The target was a D-alanyl carrier protein from Bacillota.

Target sequence: MDDIKQKVRSFLSKNKSTEQIKDDDDLFEKGFVDSLFSLQLIMYLEKEFRLRIKNKDINEDNFCSIDKIAETVTRLKKK

Starting antibody Fv, numbered sequentially along each chain: VH: QVQLQQSGAELMKPGASVKISCKATGYTSRSLVIAWVKQRPGHGLEWIGEIFIGNGKTNYNEKFKGKATFTADTSSNTAYMQLSSLTSEDSAVYYCARSEGLLGQFDYWGQGTTLTVSS VL: DIQMTQTTSSLSASLGDRVTISCRASQDIYPFLNWYQQKPDGTVKLLIYYADVLHSGVPSRFSGSGSGTDYSLTISNLEQEDIATYFCQQGFTKPRTFGGGTKLEIK

Structure prediction before any mutation:
């Protein structure tokens, strides 16, 4: 869990301002992501964690924060 | 369930301004991004732009810059679109819709507001 | 801007038919493609998002497919309530853009 969050945070910092992002910050509420970033995030997660993220798994509830992304990655790895 | 309720139909004269409201009700745990969409009779749908109700951030379609202005009232979960310097080309049905930030779909729509601009 | 094209502007079919509505994007949209139904009274609802994911509460007779620039909406076992205009929309870039619509009529 903490390793997953650290990797996700590192990825986010490459594409974001210097503003600190809390683990529970809603990425969409503050305008941190757009569709190109969403695509890059999904591709990054699939490669980094050797996952298959199905279209039905791609929604705001699963990806709206660092916490939610980590929970989603953890769930999908157990499969 | 999220519902978007728009203000009623407007009949306006050329040169006037109008303000259309979009109030969100129901259960939501996430930020609300409201998009505005124009539909002219016999034309398709045009995205005017969007407002992030939580922080007031806006994105405008370049085509509508100077025509449309978005504001929001966070306490009432209400977005507003003001259309200025009205002409007959502004006669349309205007929808608000909740914009999903990850995939860019509009998952909830208001009922539409008909604007008629006539001399 | 990404242009969305629905080459069929109106379509006539019988109850129980299977119909397919096509949508083409002017560039790859990495299946950020959504489908909407607009009823004659003006009511608009999301049907399909991300090319093939059914929105909550939408009947399973609706399905989506496609990738790259070419996408389709399929309605199986056509019902009277399916009289509507169907729009595709790309969610990949801003401004968001819509196809011109396909009006479905029941003969």
């Amino acid at each position: 869990m903490d390793d997953i969050k650290q990797k996700v945070r590192s990825f986010l910092s490459k594409n974001k301002s210097t503003e600190q992002i809390k683990d529970d910050d809603d990425l969409f509420e503050k305008g941190f992501v757009d569709s190109l970033f969403s695509l890059q995030l999904i591709m990054y997660l699939e490669k980094e964690f050797r996952l298959r993220i199905k279209n039905k798994d791609i929604n705001e509830d699963n990806f709206c924060s660092i916490d939610k992304i980590a929970e989603t990655v953890t769930r999908l790895k157990k499969k | 369930q999220v519902q978007l309720q728009q203000s009623g139909a407007e009949l306006m004269k050329p040169g006037a301004s109008v303000k259309i409201s979009c109030k969100a009700t129901g259960y939501t745990s996430r930020s609300l991004v409201i998009a505005w969409v124009k539909q002219r009779p016999g034309h398709g749908l045009e995205w005017i732009g969007e407002i992030f109700i939580g922080n007031g951030k806006t994105n405008y379609n370049e085509k509508f810059k100077g025509k449309a202005t978005f504001t929001a009232d966070t306490s009432s979960n209400t977005a507003y679109m003001q259309l200025s310097s009205l002409t007959s080309e502004d006669s349309a049905v205007y929808y608000c819709a909740r914009s999903e930030g990850l995939l860019g779909q509009f998952d909830y729509w208001g009922q539409g507001t008909t604007l008629t601009v006539s001399s | 801007d990404i242009q969305m094209t629905q080459t069929t502007s109106s379509l006539s079919a019988s109850l129980g038919d299977r119909v397919t509505i096509s949508c083409r994007a002017s560039q790859d949209i990495y299946p950020f493609l959504n489908w909407y139904q607009q009823k004659p009274d003006g009511t608009v609802k999301l049907l399909i998002y991300y090319a093939d994911v059914l929105h909550s509460g939408v009947p399973s007779r609706f399905s989506g497919s496609g990738s790259g620039t070419d996408y389709s909406l399929t309605i199986s076992n056509l019902e009277q309530e399916d009289i509507a205009t169907y729009f595709c929309q790309q969610g990949f870039t801003k401004p968001r853009t819509f196809g011109g619509g396909t009006k479905l009529e029941i003969k």

All structures and effects on binding were computed rather than measured.

The first mutant combined VH R98H and VL D52G. VH R98 had formed a salt bridge with target E60, and VL D52 a hydrogen bond with target N55. The pair was predicted to destabilize binding severely, and the starting design remained the incumbent. No reliable pose emerged. Histidine, short and mostly neutral, probably replaced arginine poorly, while glycine had no side chain to bond with.

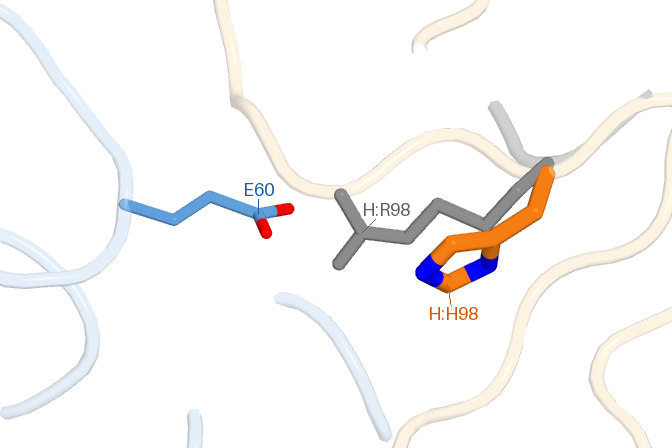
VH R98H overlaid on the earlier pose near target E60, with the old side chain gray, the new one orange and the target blue. Dashes in these pictures mark polar contacts in a single prediction; only those that persist from model to model count as bonds in the text.

VH G101M replaced a glycine whose backbone had hydrogen-bonded to target E60. The mutant was predicted to associate about as readily as the incumbent and was not retained. Methionine kept the bond and lay against target F28, while VH R30 gained a salt bridge to target D26 and VH F52 left target G31. The position apparently had room for a side chain.

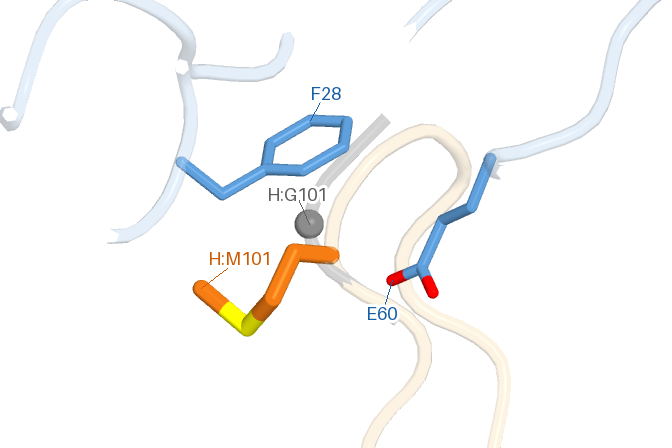
VH G101M with target F28 and E60.

VH N55F and L102R came next. VH N55 had only grazed target E29 and K30, whereas VH L102, in CDR-H3, had nestled among target F28, S38, I58, N59, E60 and F63. Affinity was estimated to be far below the incumbent's. The complex could not be modelled confidently, but forcing a charge into a largely hydrophobic pocket seemed the likelier cause.

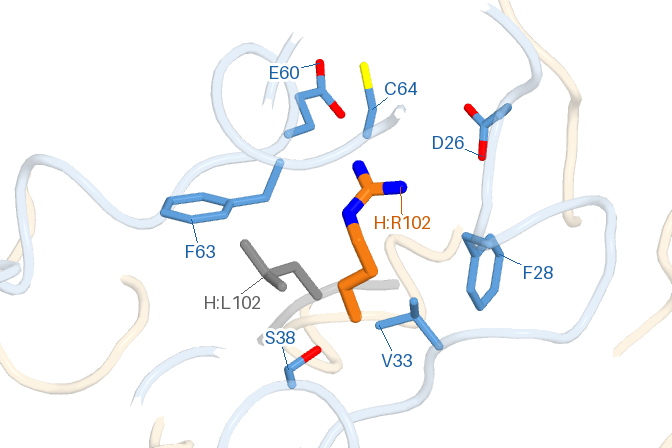
VH L102R with target residues including F28, S38 and F63.

VH L102H and L103Q replaced the same pocket leucine and its neighbor, which had rested on target I58. Binding was expected to weaken greatly. No dependable pose was found; exchanging both leucines for polar residues plausibly deprived the loop of its hydrophobic anchor.

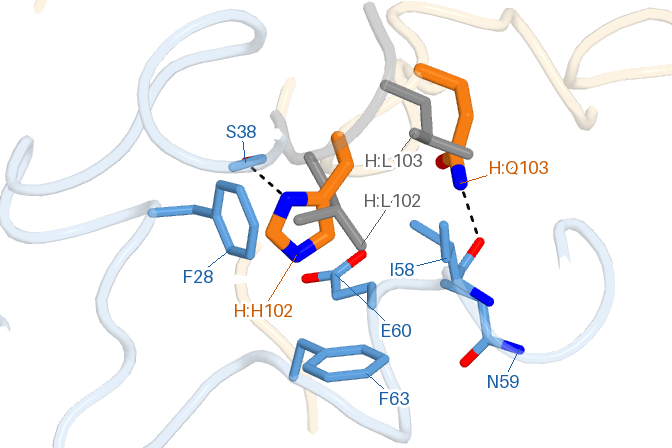
VH L102H and L103Q with target residues including F28, I58 and F63.

VH R30F, F52Y and L103G altered all three heavy-chain CDRs. VH R30 had formed salt bridges with target E60 and D61, while the other two had touched target G31 and I58, respectively. Much weaker binding was computed, with no convincing pose. Lost charge pairing and lost packing could both have contributed.

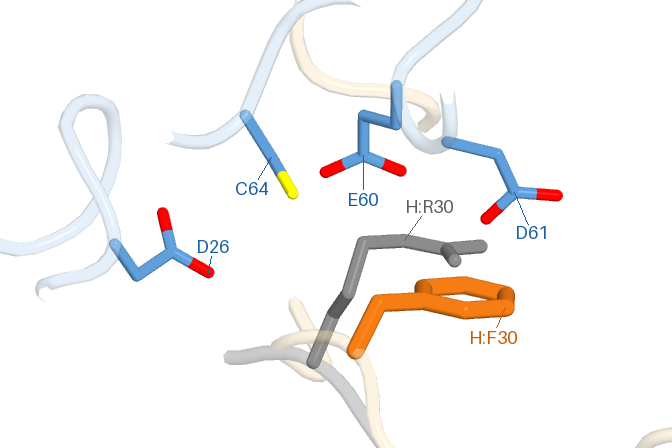
VH R30F with target D26, E60, D61 and C64.

VH R30E reversed the charge facing target E60 and D61, and VL G91N replaced a glycine whose backbone had bonded to target S35. The predicted verdict was strongly destabilizing. The geometry remained uncertain, but the acidic patch probably repelled glutamate, and asparagine may have crowded CDR-L3.

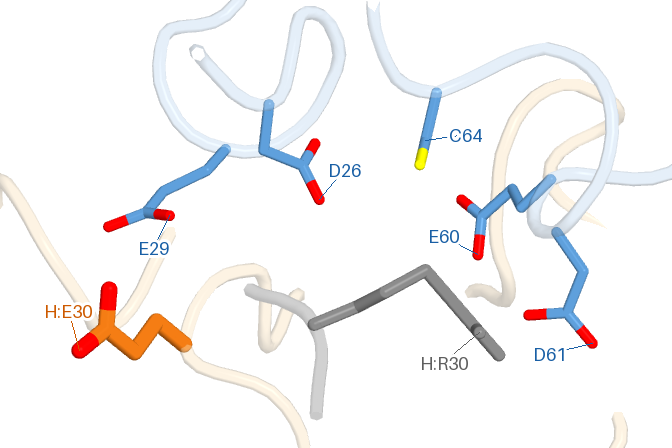
VH R30E overlaid on the earlier pose near target D26, E60 and D61.

VH F52L changed a CDR-H2 residue that had lain against target G31. This mutant was predicted to associate more readily and became the incumbent. Leucine contacted target E29 instead. A smaller, aliphatic side chain perhaps fitted this edge better, although the exchange of contacts did not itself explain the gain.

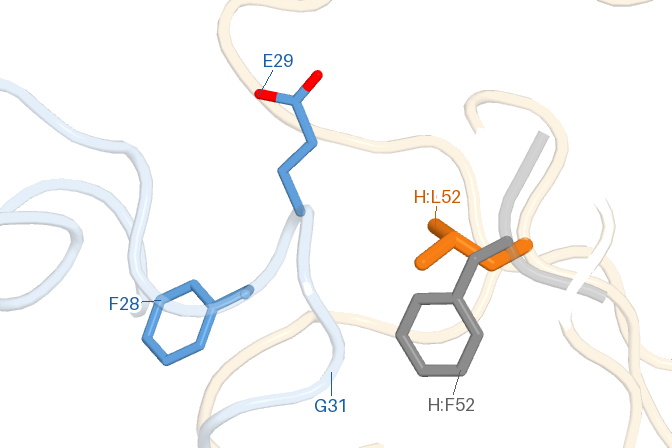
VH F52L with target F28, E29 and G31.

VH E100S and G101Q were combined with VL T93I. VH E100 had bonded to the backbone of target E60 despite their like charges, VH G101 had also bonded to that residue, and VL T93 had lacked a steady partner. Estimated affinity was lower than the incumbent's. Both new VH residues hydrogen-bonded to target E60, and the isoleucine found no lasting contact. VH R98 lost its salt bridge, possibly outweighing any relief of repulsion.

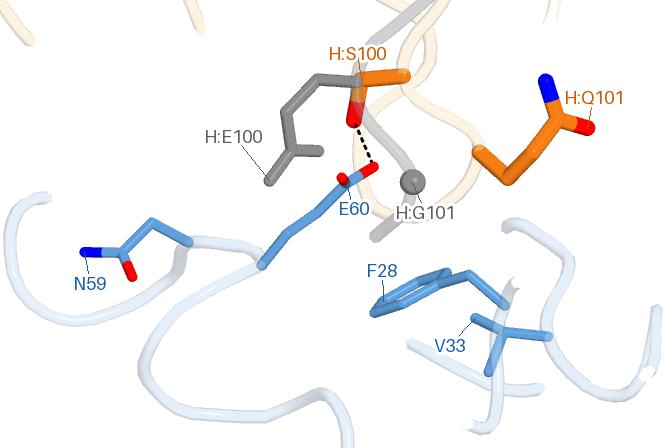
VH E100S and G101Q with target F28, V33, N59 and E60.

VH R30P and S31G altered CDR-H1, where arginine had paired with target E60 and D61 and serine had touched target E29. With both applied, binding was expected to weaken sharply. No trustworthy pose resulted. Proline removed the charge and may also have distorted the loop.

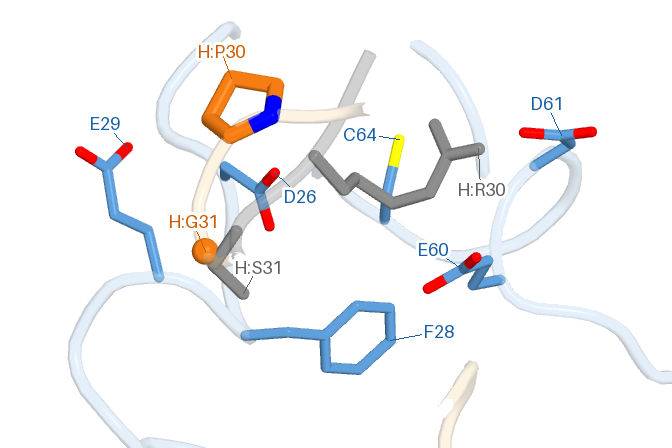
VH R30P and S31G overlaid on the earlier pose near target E29, E60 and D61.

VH S31G, E100S and G101Q were then tried together, replacing the serine against target E29 and the two residues bonded to target E60. Tighter binding was computed, and all three entered the incumbent. The glycine and new serine only brushed the target, but glutamine bonded to the backbone of target F28 and packed against target F28 and V33. The like-charge pairing was gone, and this time the VH R98 salt bridge survived. Glycine may have permitted that arrangement, although the absence of VL T93I could also have mattered.

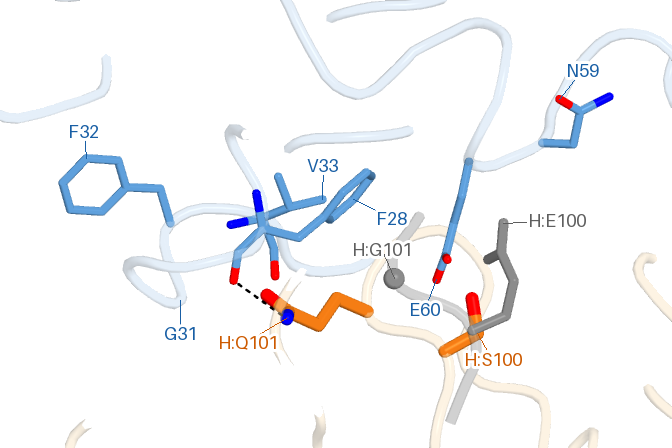
VH E100S and G101Q with target residues including F28, V33 and E60.

VH G31S restored serine where glycine had skimmed target F28 and E29, while VH L102M replaced the leucine among target F28, I58, N59 and F63. The change was predicted to destabilize binding. Both new residues made additional contacts, but VH R98 lost its salt bridge and VH Q101 its bond to target F28. The interactions gained were apparently worth less than those lost.

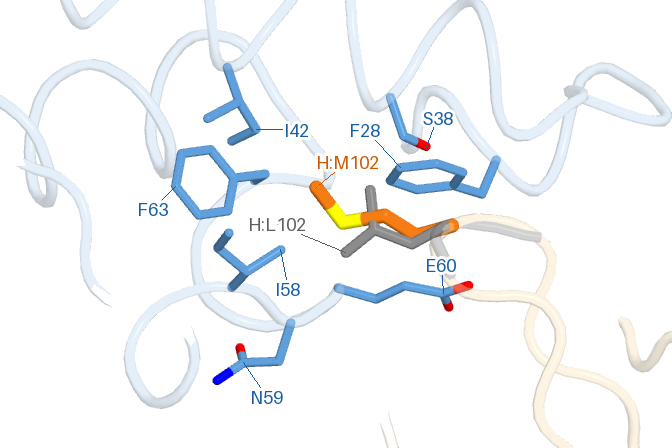
VH L102M with target residues including F28, I42, I58 and F63.

VH R30P was next tested alone, removing an arginine that had paired with target D61 and leaned on target F28 and E60. The mutant was predicted to associate far less readily than the incumbent. Proline touched only target E29, and the VH R98 salt bridge disappeared. Together with the earlier mutants at VH position 30, this suggested a need for a long, positive side chain.

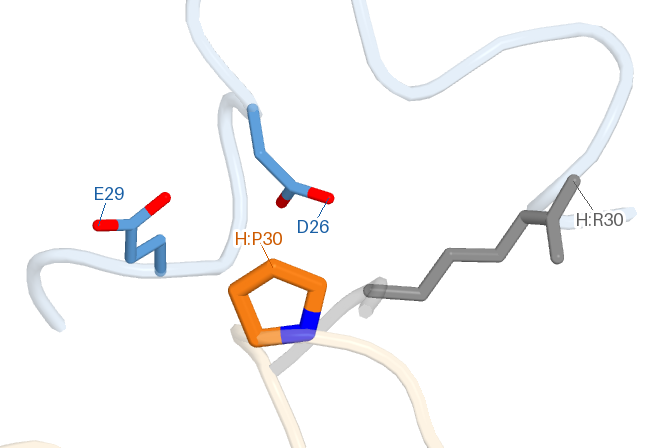
VH R30P near target D26 and E29, with the earlier binder overlaid on the new pose.

VL K94R changed a CDR-L3 lysine that had made no persistent target contact. Affinity was estimated to fall below the incumbent's. Arginine bonded to the backbone of target V33, while target E60 formed its salt bridge with VH R30 instead of VH R98. Even this conservative substitution may have shifted the pose unfavorably.

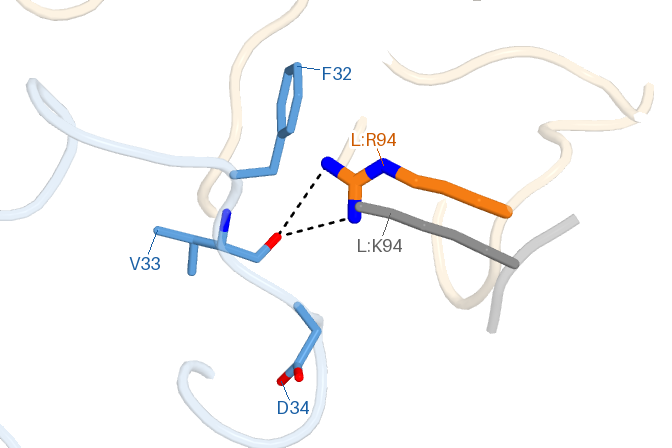
VL K94R with target F32, V33 and D34.

VL P31N and F92L replaced a proline without steady target contact and a phenylalanine resting on target L39. Binding was expected to strengthen, and the mutant became the incumbent. Asparagine scarcely reached target N55, whereas leucine packed against target L36 and L39 and bonded through its backbone to target S35. VH Q101 also gained a backbone bond to that serine, and VH R30 a salt bridge to target D26. Leucine plausibly fitted the helix better, although removing proline might also have helped.

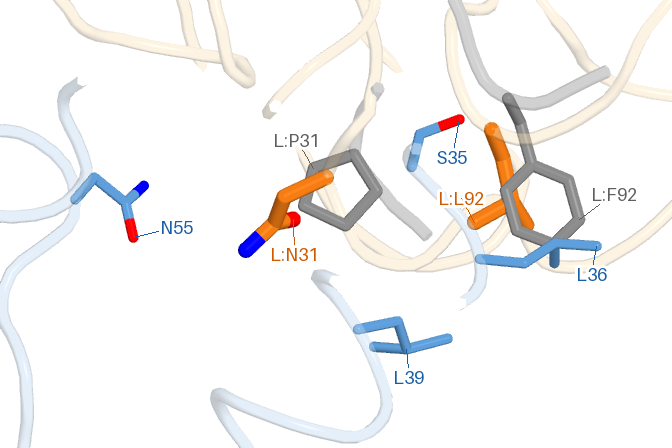
VL P31N and F92L with target S35, L36, L39 and N55.

VH R30S was combined with VL F32L and L92F. The arginine had paired with target D26 and D61, VL F32 had covered target S35, S38 and L39, and VL L92 had lain against target L36 and L39. Far weaker binding was computed, without a reliable pose. The acidic patch and the helix had probably both lost suitable partners.

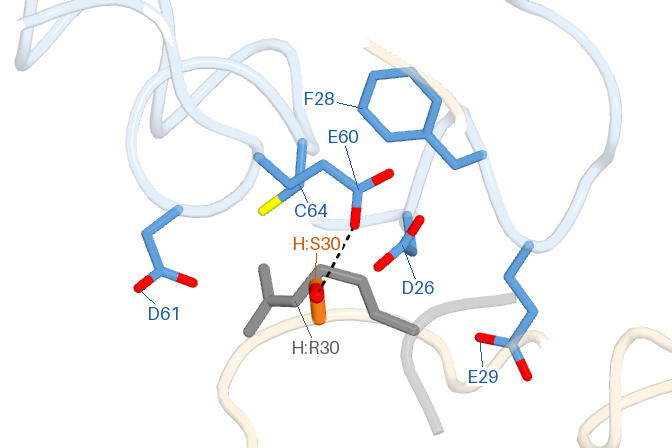
VH R30S with target residues including D26, E60 and D61.

VL F32L, D52E and L92N changed those two helix-facing residues and the aspartate bonded to target N55. The predicted effect was severely destabilizing, so the incumbent stood. No pose could be assigned with confidence. Reduced hydrophobic cover of target L39 was a plausible cause, although the longer glutamate could not be excluded.

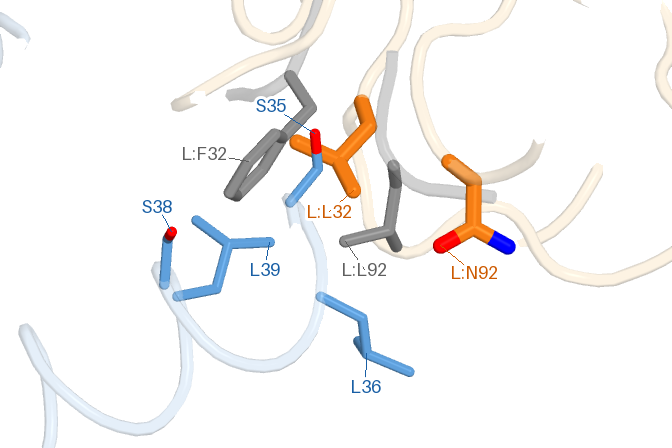
VL F32L and L92N with target S35, L36, S38 and L39.

The best design carried VH S31G, F52L, E100S and G101Q with VL P31N and F92L. It was predicted to bind far better than the starting Fv, through a confidently modelled interface.

Final sequence: VH: QVQLQQSGAELMKPGASVKISCKATGYTSRGLVIAWVKQRPGHGLEWIGEILIGNGKTNYNEKFKGKATFTADTSSNTAYMQLSSLTSEDSAVYYCARSSQLLGQFDYWGQGTTLTVSS VL: DIQMTQTTSSLSASLGDRVTISCRASQDIYNFLNWYQQKPDGTVKLLIYYADVLHSGVPSRFSGSGSGTDYSLTISNLEQEDIATYFCQQGLTKPRTFGGGTKLEIK

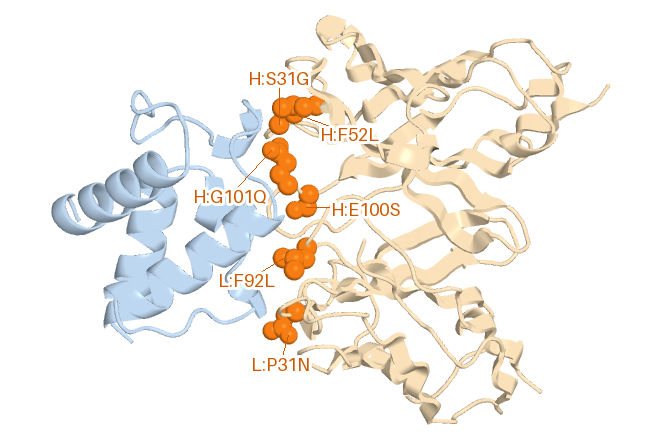
The final complex, with the target pale blue, the binder pale orange and side chains differing from the start as orange spheres.

The predictions favored a hydrophobic anchor flanked by positive charge. Leucines at VH 102 and 103 covered the target patch around F28, I58 and F63, while arginines at VH 30 and 98 met target D26, D61 and E60. The favored surroundings were leucine at VH 52 and, as a set, small neutral residues at VH 31 and 100 with a hydrogen-bonding glutamine at VH 101. Aromatic VL Y30 and F32 and aliphatic VL L92 covered the target helix around L39. VL G91 and R96 bonded to target S35, and VL Y50, D52 and V53 engaged target N55.

The predictions disfavored replacing VH R30, as well as combinations that put polar residues in the leucine anchor or removed the ring of VL F32. Extra contacts alone were a poor guide: every mutant that lost the salt bridge between VH R98 and target E60 was predicted to bind more weakly, whatever it gained elsewhere.